# Editing a minibinder against Hymenobacter LptE

The target was the LPS assembly lipoprotein LptE from Hymenobacter.

Target sequence: MSIATFQNNSSNGPSALSQQFTEDFKDYFQRNTPLKMQQRDGDLQLEGEIIAYDFAPAAIQREGNVDQAGVNRLTIQVRVKFINTKDDTQSFEQTFQSNGDFPASQSIVTINSDPSSIRKITTNIITDVFNKSVANW

Starting binder: SNLSDEFFVDLFTRFAKKYFKRRGIDVSDERIERLARESVERVAEEEADNPEDPEPYADDLKGFQGYLNRKRDKMLAVLEKILQ

In silico complex, binder last:
């Protein structure tokens, strides 16, 4: 199995996003499969890119009788290409998305400085990719 | 390496959400997560209480997928039993 670096082509997010996502992605697949990892040209190939990193108000929530945005939503989208060279019927190219909600008082600067807040969202994406590629469920 | 119960809970929960949606069963995500966790835990307990041959898998994708599919089928059977 070979896993390429996921470049951040979203124009947003912290400078470490590509490296953090790629490392977490590789670590998850390495820990949760018996497959040998190699740098290139594995029998199974995973590649892609981060295509969206959007932070915006999710909805207006009432607090008391005052309308205000209660949460902001961070949405991350990743395009993933999976190639099974032994069974191409399992190969796919798909966009995966997940989001997380943050208090309206929390700035994107604070979120970008907190790897654990971002990892909560990216772990959902990584697990979804694993489910579709390796587990094929 | 040994796959944890939490790995199977996460993987099976995502499967169960698709399973209920495809069958038109209206169950909340929170409920699905609880059912999936219980199903994983019951299968793990049954395997610990009744150890047969280890569930071997090959170091290739096809063998590993076979192992995962057998685990899914056990967990799904327990899930359906809980829903009765």
């Amino acid at each position: 199995m070979s896993i390429a670096t996921f470049q951040n082509n979203s124009s947003n997010g912290p400078s470490a996003l590509s490296q953090q996502f790629t490392e977490d992605f590789k670590d998850y697949f390495q820990r949760n499969t018996p497959l040998k990892m190699q740098q290139r040209d594995g029998d199974l190939q995973l590649e892609g890119e981060i295509i969206a990193y959007d932070f915006a108000p999710a909805a207006i929530q009432r607090e008391g009788n005052v309308d205000q945005a209660g949460v902001n939503r961070l949405t991350i989208q990743v395009r993933v290409k999976f190639i099974n060279t032994k069974d191409d019927t399992q190969s796919f190219e798909q966009t995966f998305q997940s989001n997380g909600d943050f208090p309206a008082s929390q700035s994107i600067v604070t979120i970008n400085s907190d790897p654990s807040s971002i990892r909560k969202i990216t772990t959902n994406i990584i697990t979804d990719v694993f489910n579709k590629s390796v587990a094929n469920w | 390496s040994n796959l944890s119960d939490e790995f199977f809970v996460d993987l099976f929960t995502r499967f169960a959400k698709k399973y209920f949606k495809r069958r038109g069963i209206d169950v909340s995500d929170e409920r699905i997560e609880r059912l999936a966790r219980e199903s994983v835990e019951r299968v793990a307990e049954e395997e610990a209480d009744n150890p047969e041959d280890p569930e071997p898998y090959a170091d290739d994708l096809k063998g590993f997928q076979g192992y995962l599919n057998r685990k899914r089928d056990k967990m799904l059977a327990v899930l359906e039993k809980i829903l009765q």

All structures and binding outcomes here came from computation, not measurement.

Variant 1. Changing the binder's Ser1 to Tyr and Lys18 to Glu gave a predicted loss. Tyr1, in the N-terminal loop, reached the target's Pro34, but in helix 1 Glu18 gave up lysine's hydrogen bond to the backbone of target Trp137. A carboxylate cannot donate that bond, though either edit could have been responsible.

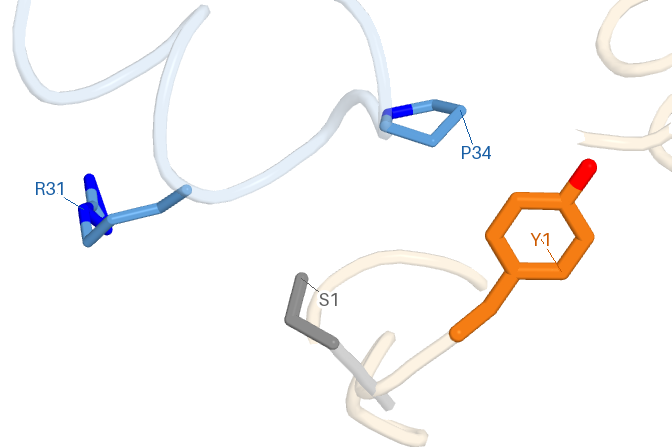
Ser1 to Tyr near Arg31 and Pro34, with the old side chain gray, the new one orange and target residues blue. In every panel, a dashed line is a polar contact in that particular model; a bond that most other predictions lack is treated as absent in the text.

Variant 2. Phe7 to Tyr with Leu11 to Phe, both in helix 1, was strongly disfavored by the calculation. Phe7 had rested against the target's Tyr28, Asn32 and Phe130, and Leu11 against Phe130, Asn131, Ala135 and Trp137. The variant could not be placed reliably, perhaps because enlarging both neighbors crowded this patch.

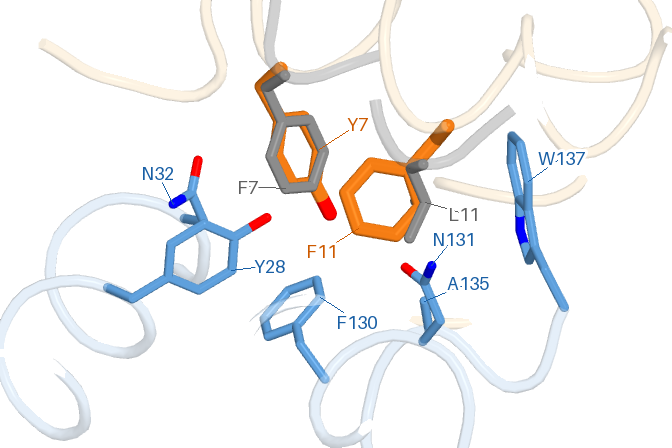
Leu11 to Phe and Phe7 to Tyr, with target Tyr28, Asn32, Phe130 and Trp137.

Variant 3. With Arg14 to Tyr, Leu61 to Met and Gln65 to Met, the design was expected to be a much weaker binder. In helix 1, Tyr14 met the target's Asn131 but forfeited arginine's salt bridge to Asp128 and hydrogen bond to Asn124. In helix 3, Met61 kept target Leu44 but lost Val134, and Met65 dropped glutamine's hydrogen bonds to Gln90 and the Val134 backbone. Stripping out polar partners plausibly contributed.

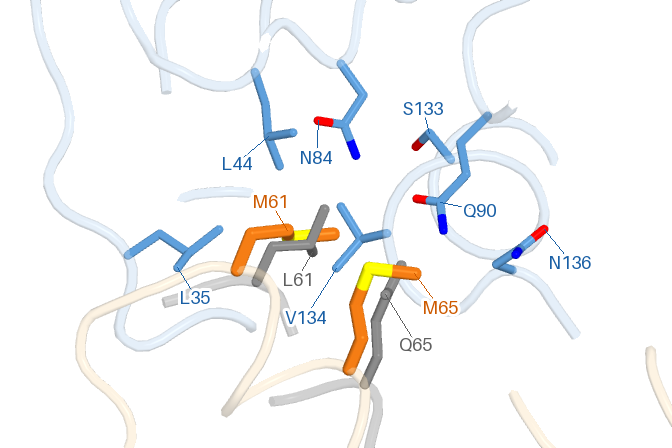
Leu61 to Met and Gln65 to Met, with target Leu44, Gln90 and Val134.

Variant 4. Phe7 to Ala, Leu11 to His and the loop edit Ala58 to Glu left predicted binding about level. Ala7 surrendered most of the ring's contacts, while His11 stayed against the target's Phe130 and Trp137 and hydrogen-bonded to Tyr28 and Asn131. Glu58 found no lasting partner. Either Phe7 was dispensable or the new bonds compensated; the starting design remained the running best.

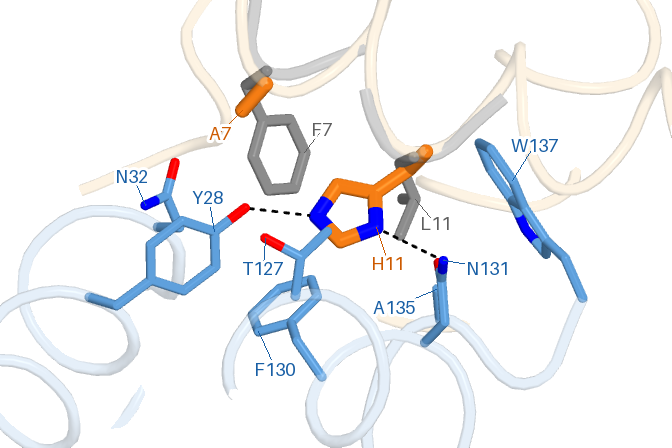
Leu11 to His and Phe7 to Ala, with target Tyr28, Phe130, Asn131 and Trp137.

Variant 5. A large predicted loss followed Asp59 to Ile and Leu68 to Ala. Loop position 59 only grazed the target's Pro34 and Leu35, before and after. In helix 3, Leu68 had covered target Ala135 and Trp137, whereas alanine reached only Trp137, so reduced hydrophobic packing was the likelier cause.

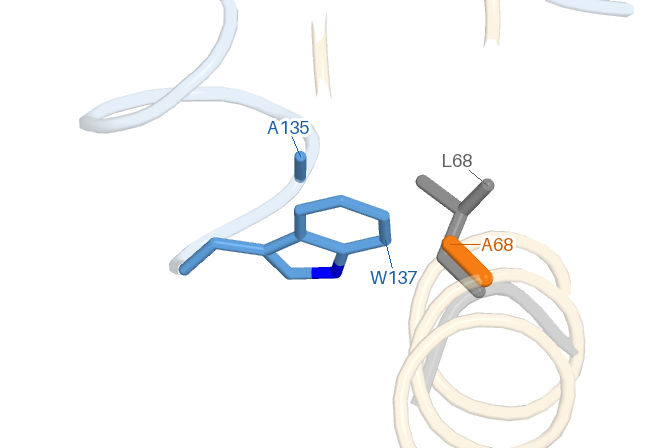
Leu68 to Ala, with target Ala135 and Trp137.

Variant 6. The calculation was indifferent to Ser1 to Val with Asp59 to Ser. Val1 settled against the target's Asn32, Thr33 and Pro34, while Ser59 stayed as peripheral as aspartate. The added contact brought no evident benefit, and neither edit was kept.

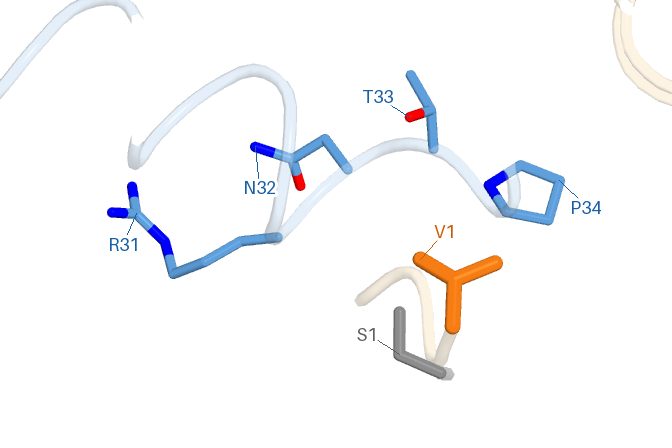
Ser1 to Val, with target Arg31, Asn32, Thr33 and Pro34.

Variant 7. Leu61 to Phe and Met75 to Gln, both in helix 3, made little predicted difference. The larger ring retained the target's Leu44 and Val134 and added Leu35, while position 75 still only brushed Trp137. The running best was unchanged.

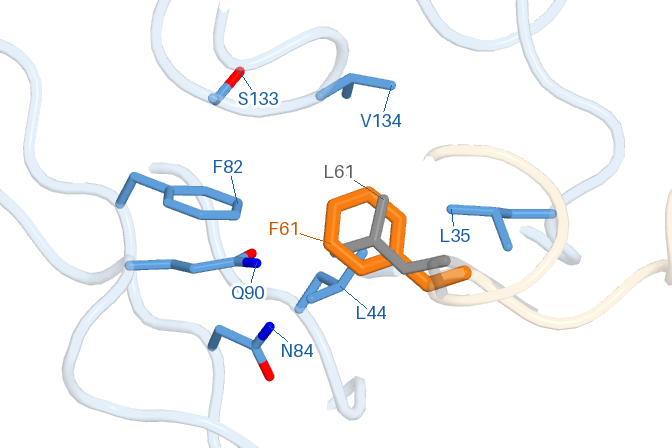
Leu61 to Phe, with target Leu35, Leu44, Phe82 and Val134.

Variant 8. After Phe12 to Leu and Lys18 to Thr in helix 1, the design was expected to bind about as before and was set aside. Leu12 largely withdrew from the target's Trp137, and Thr18 lost the bond to its backbone. Neither contact seemed essential, suggesting that variant 1 suffered from its tyrosine or its added negative charge.

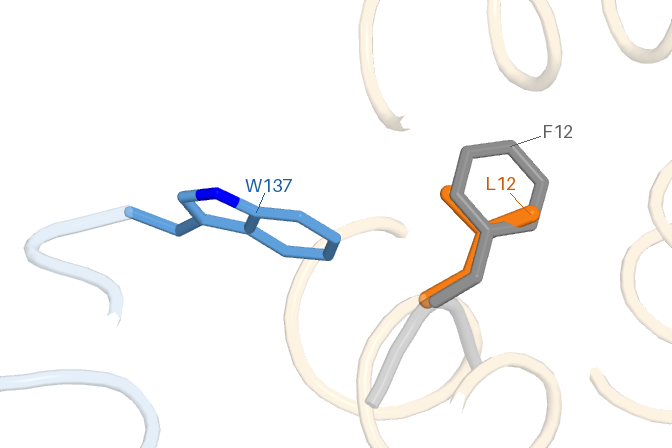
Phe12 to Leu, with target Trp137.

Variant 9. Asn2 to Arg with Leu61 to Phe produced a large predicted gain and became the running best. Asn2 had lacked a steady partner, but the longer arginine lay along the target from Arg31 to Pro34 and hydrogen-bonded to the Thr33 backbone. Phe61 again added target Leu35, and the binder's Asp59 engaged Leu35 and Lys36. Since variant 7 also carried Phe61, Arg2 or the pairing probably mattered, unless Gln75 had masked a benefit there.

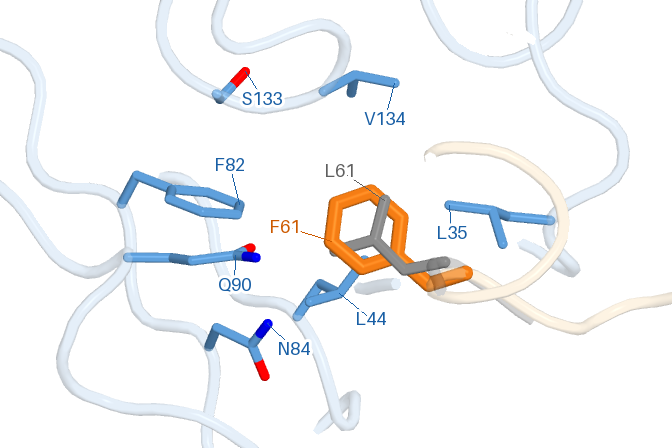
Leu61 to Phe among target Leu35, Leu44, Phe82 and Val134.

Variant 10. Leu3 to Pro, Phe7 to Thr and the binder's Arg31 to Glu were favored by the calculation, and all were carried into the new running best. Pro3 kept the loop's contact with target Asn32, and Thr7 traded broad aromatic packing for a hydrogen bond to that same amide. Position 31, in helix 2, stayed off the interface. The binder's Arg2 lost most of its contacts, while Ser1 gained a backbone hydrogen bond with target Thr33. Proline's rigidity may have helped seat the terminus, though no edit was isolated.

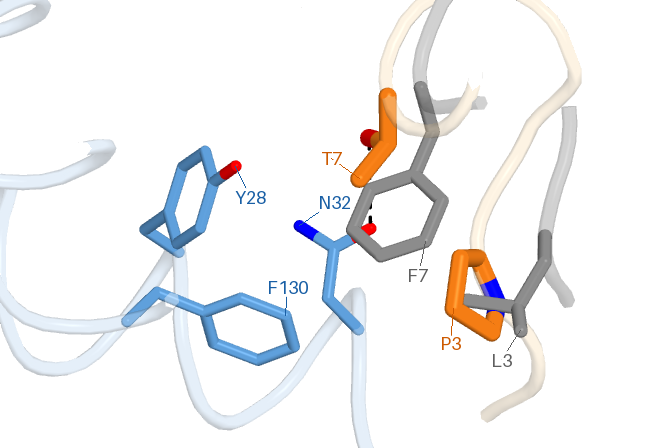
Phe7 to Thr and Leu3 to Pro, with target Tyr28, Asn32 and Phe130.

Variant 11. Ser1 to Lys, Phe12 to His and Gln65 to Asn were expected to make a weaker binder. Lys1 kept serine's backbone bond with the target's Thr33 but not the one with Gln30, and His12 still touched Trp137. Asn65 held the Val134 backbone but lost Gln90, perhaps being too short to bridge both. The binder's Asn69 also lost its hydrogen bond to target Trp137.

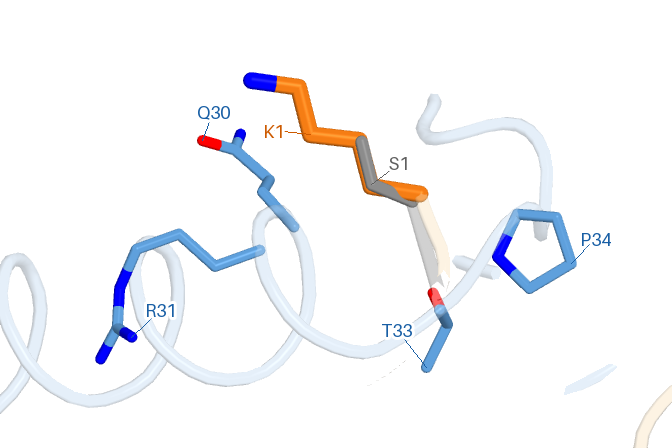
Ser1 to Lys, with target Gln30, Arg31, Thr33 and Pro34.

Variant 12. The calculation strongly disfavored Pro3 to Met, Thr7 to Phe and Phe64 to Tyr. Met3 only skimmed the target's Asn32, and Phe7 regained its old packing at the cost of threonine's hydrogen bond. In helix 3, Tyr64 kept target Thr33, Pro34 and Val134 and bonded to the Asn32 backbone. The binder's Ser1 lost its bond with Thr33, so an unsettled terminus may have outweighed the added contacts.

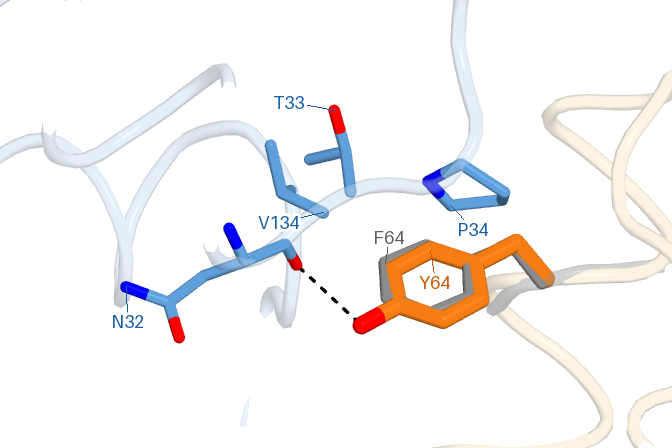
Phe64 to Tyr, with target Asn32, Thr33, Pro34 and Val134.

Variant 13. Arg2 to Lys, Arg14 to Ala and Met75 to Ile brought a large predicted loss. Position 2 remained marginal, and Ile75 left the target's Trp137, which methionine had touched in the running best. Ala14 lost both the contact with Thr127 and the salt bridge to Asp128. Together with variant 3, this suggested that the charge pair mattered.

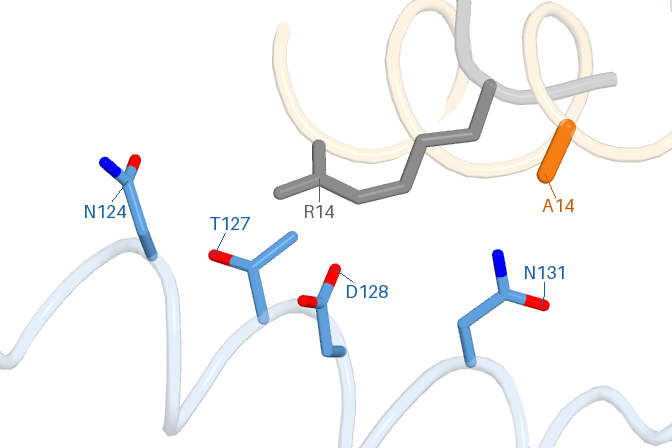
Arg14 to Ala, with target Asn124, Thr127, Asp128 and Asn131.

Variant 14. Predicted binding fell with Arg2 to Tyr, Phe8 to Leu and Phe15 to Ile. Tyr2 found the target's Pro34 and Ile15 still met Trp137, but Leu8 no longer reached that tryptophan. The binder's Phe12, Lys18 and Met75 lost it too. Shrinking two helix 1 aromatics probably loosened the enclosure around the indole ring.

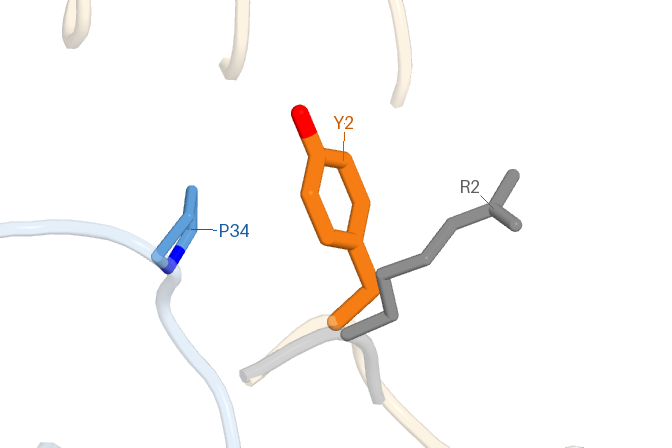
Arg2 to Tyr, with target Pro34.

Variant 15. Ser1 to Leu, Thr7 to Pro and Leu11 to Lys were expected to weaken binding greatly. No dependable binding geometry emerged, leaving no new contacts to compare. Proline could have distorted helix 1 and lacked threonine's hydroxyl for target Asn32, while lysine would have put a charge where leucine had met Phe130 and Trp137.

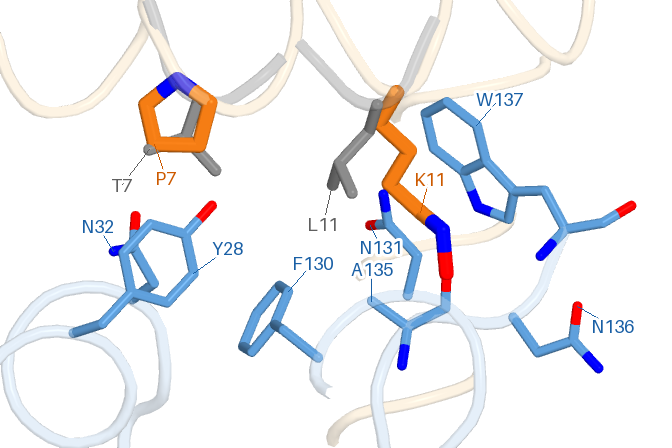
Leu11 to Lys and Thr7 to Pro, with target Asn32, Phe130 and Trp137.

Variant 16. Asp59 to Gly, Leu68 to Asn and Arg72 to Met gave a large predicted loss. Gly59 remained peripheral, and Met72 in helix 3 preserved arginine's contact with target Trp137. Polar Asn68, however, left Trp137 and scarcely reached Val134 and Ala135, while the binder's Phe8, Leu11 and Lys18 also disengaged from the tryptophan. As in variant 5, losing Leu68 looked costly, although both variants also changed position 59.

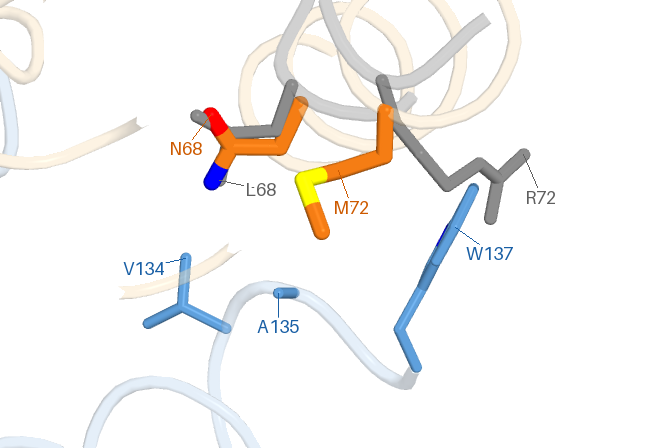
Leu68 to Asn and Arg72 to Met, with target Val134, Ala135 and Trp137.

Variant 17. Asp10 to Glu with Gln65 to Arg was neutral in the calculation and was not kept. The longer Glu10, in helix 1, hydrogen-bonded to the target's Thr127. Arg65 preserved glutamine's bonds to Gln90 and the Val134 backbone and added one to the Ser133 backbone. Position 65 apparently accepted another long hydrogen-bond donor.

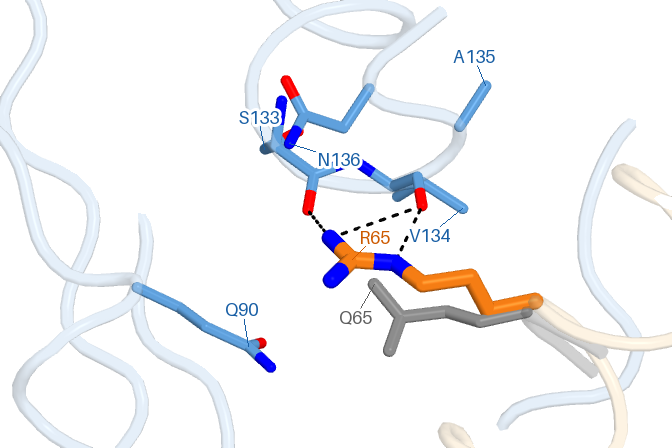
Gln65 to Arg, with target Gln90, Ser133 and Val134.

Variant 18. Ser1 to Thr and Arg2 to Met yielded no appreciable predicted change and were not kept. Thr1 retained the backbone bonds with target Gln30 and Thr33 and added a bond to the Arg31 backbone. Met2 leaned on Pro34, where arginine had only skirted Arg31. With the terminus arranged this way, arginine seemed replaceable.

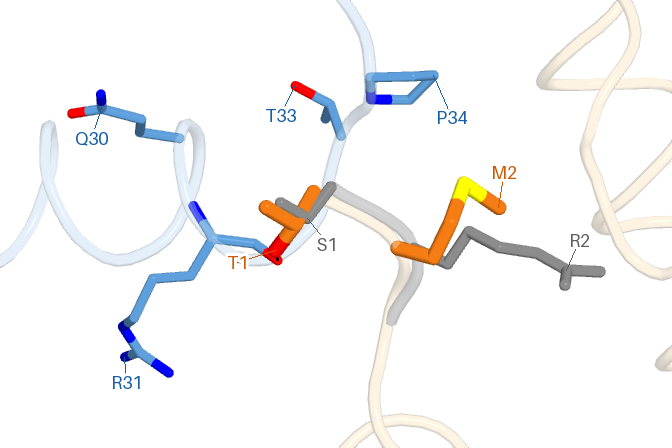
Ser1 to Thr and Arg2 to Met, with target Gln30, Arg31, Thr33 and Pro34.

The best design overall was variant 10, carrying Asn2 to Arg, Leu3 to Pro, Phe7 to Thr, Arg31 to Glu and Leu61 to Phe. It had a confidently modelled interface and was expected to be a much stronger binder than the starting design.

Final binder: SRPSDETFVDLFTRFAKKYFKRRGIDVSDEEIERLARESVERVAEEEADNPEDPEPYADDFKGFQGYLNRKRDKMLAVLEKILQ

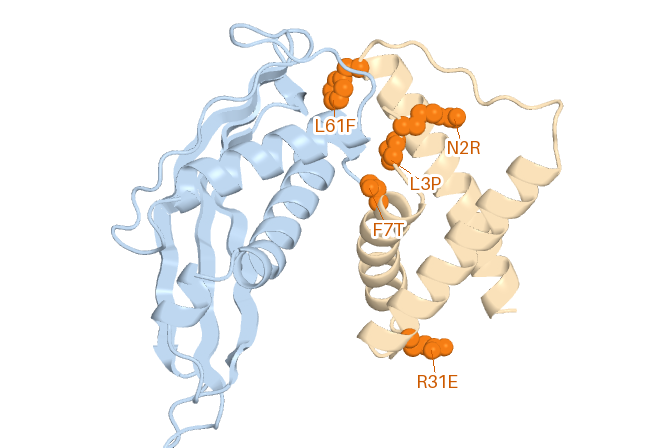
The final complex, with the target pale blue, the binder pale orange and side chains differing from the start as orange spheres.

Although the edits came in groups, the predictions favored a consistent pattern. The target's Trp137 called for a largely hydrophobic enclosure, built from the binder's Phe8, Leu11, Phe15 and Leu68. Binder Phe61 covered target Leu35, Leu44, Phe82 and Val134, with Phe64 beside it on Thr33, Pro34 and Val134. At the polar edges, the predictions favored arginine at binder position 14, facing Asp128, and a long donor such as glutamine or arginine at 65, reaching Gln90 and the Val134 backbone. Near target Asn32 and Thr33, they favored Pro3 and Thr7, with serine or threonine at position 1 bonding through its backbone.

The designs to avoid, by these predictions, were those that removed Arg14, made position 68 small or polar, shrank positions 8 and 15 together, enlarged 7 and 11 together, or paired proline at 7 with lysine at 11. Extra contacts alone did not ensure a predicted gain.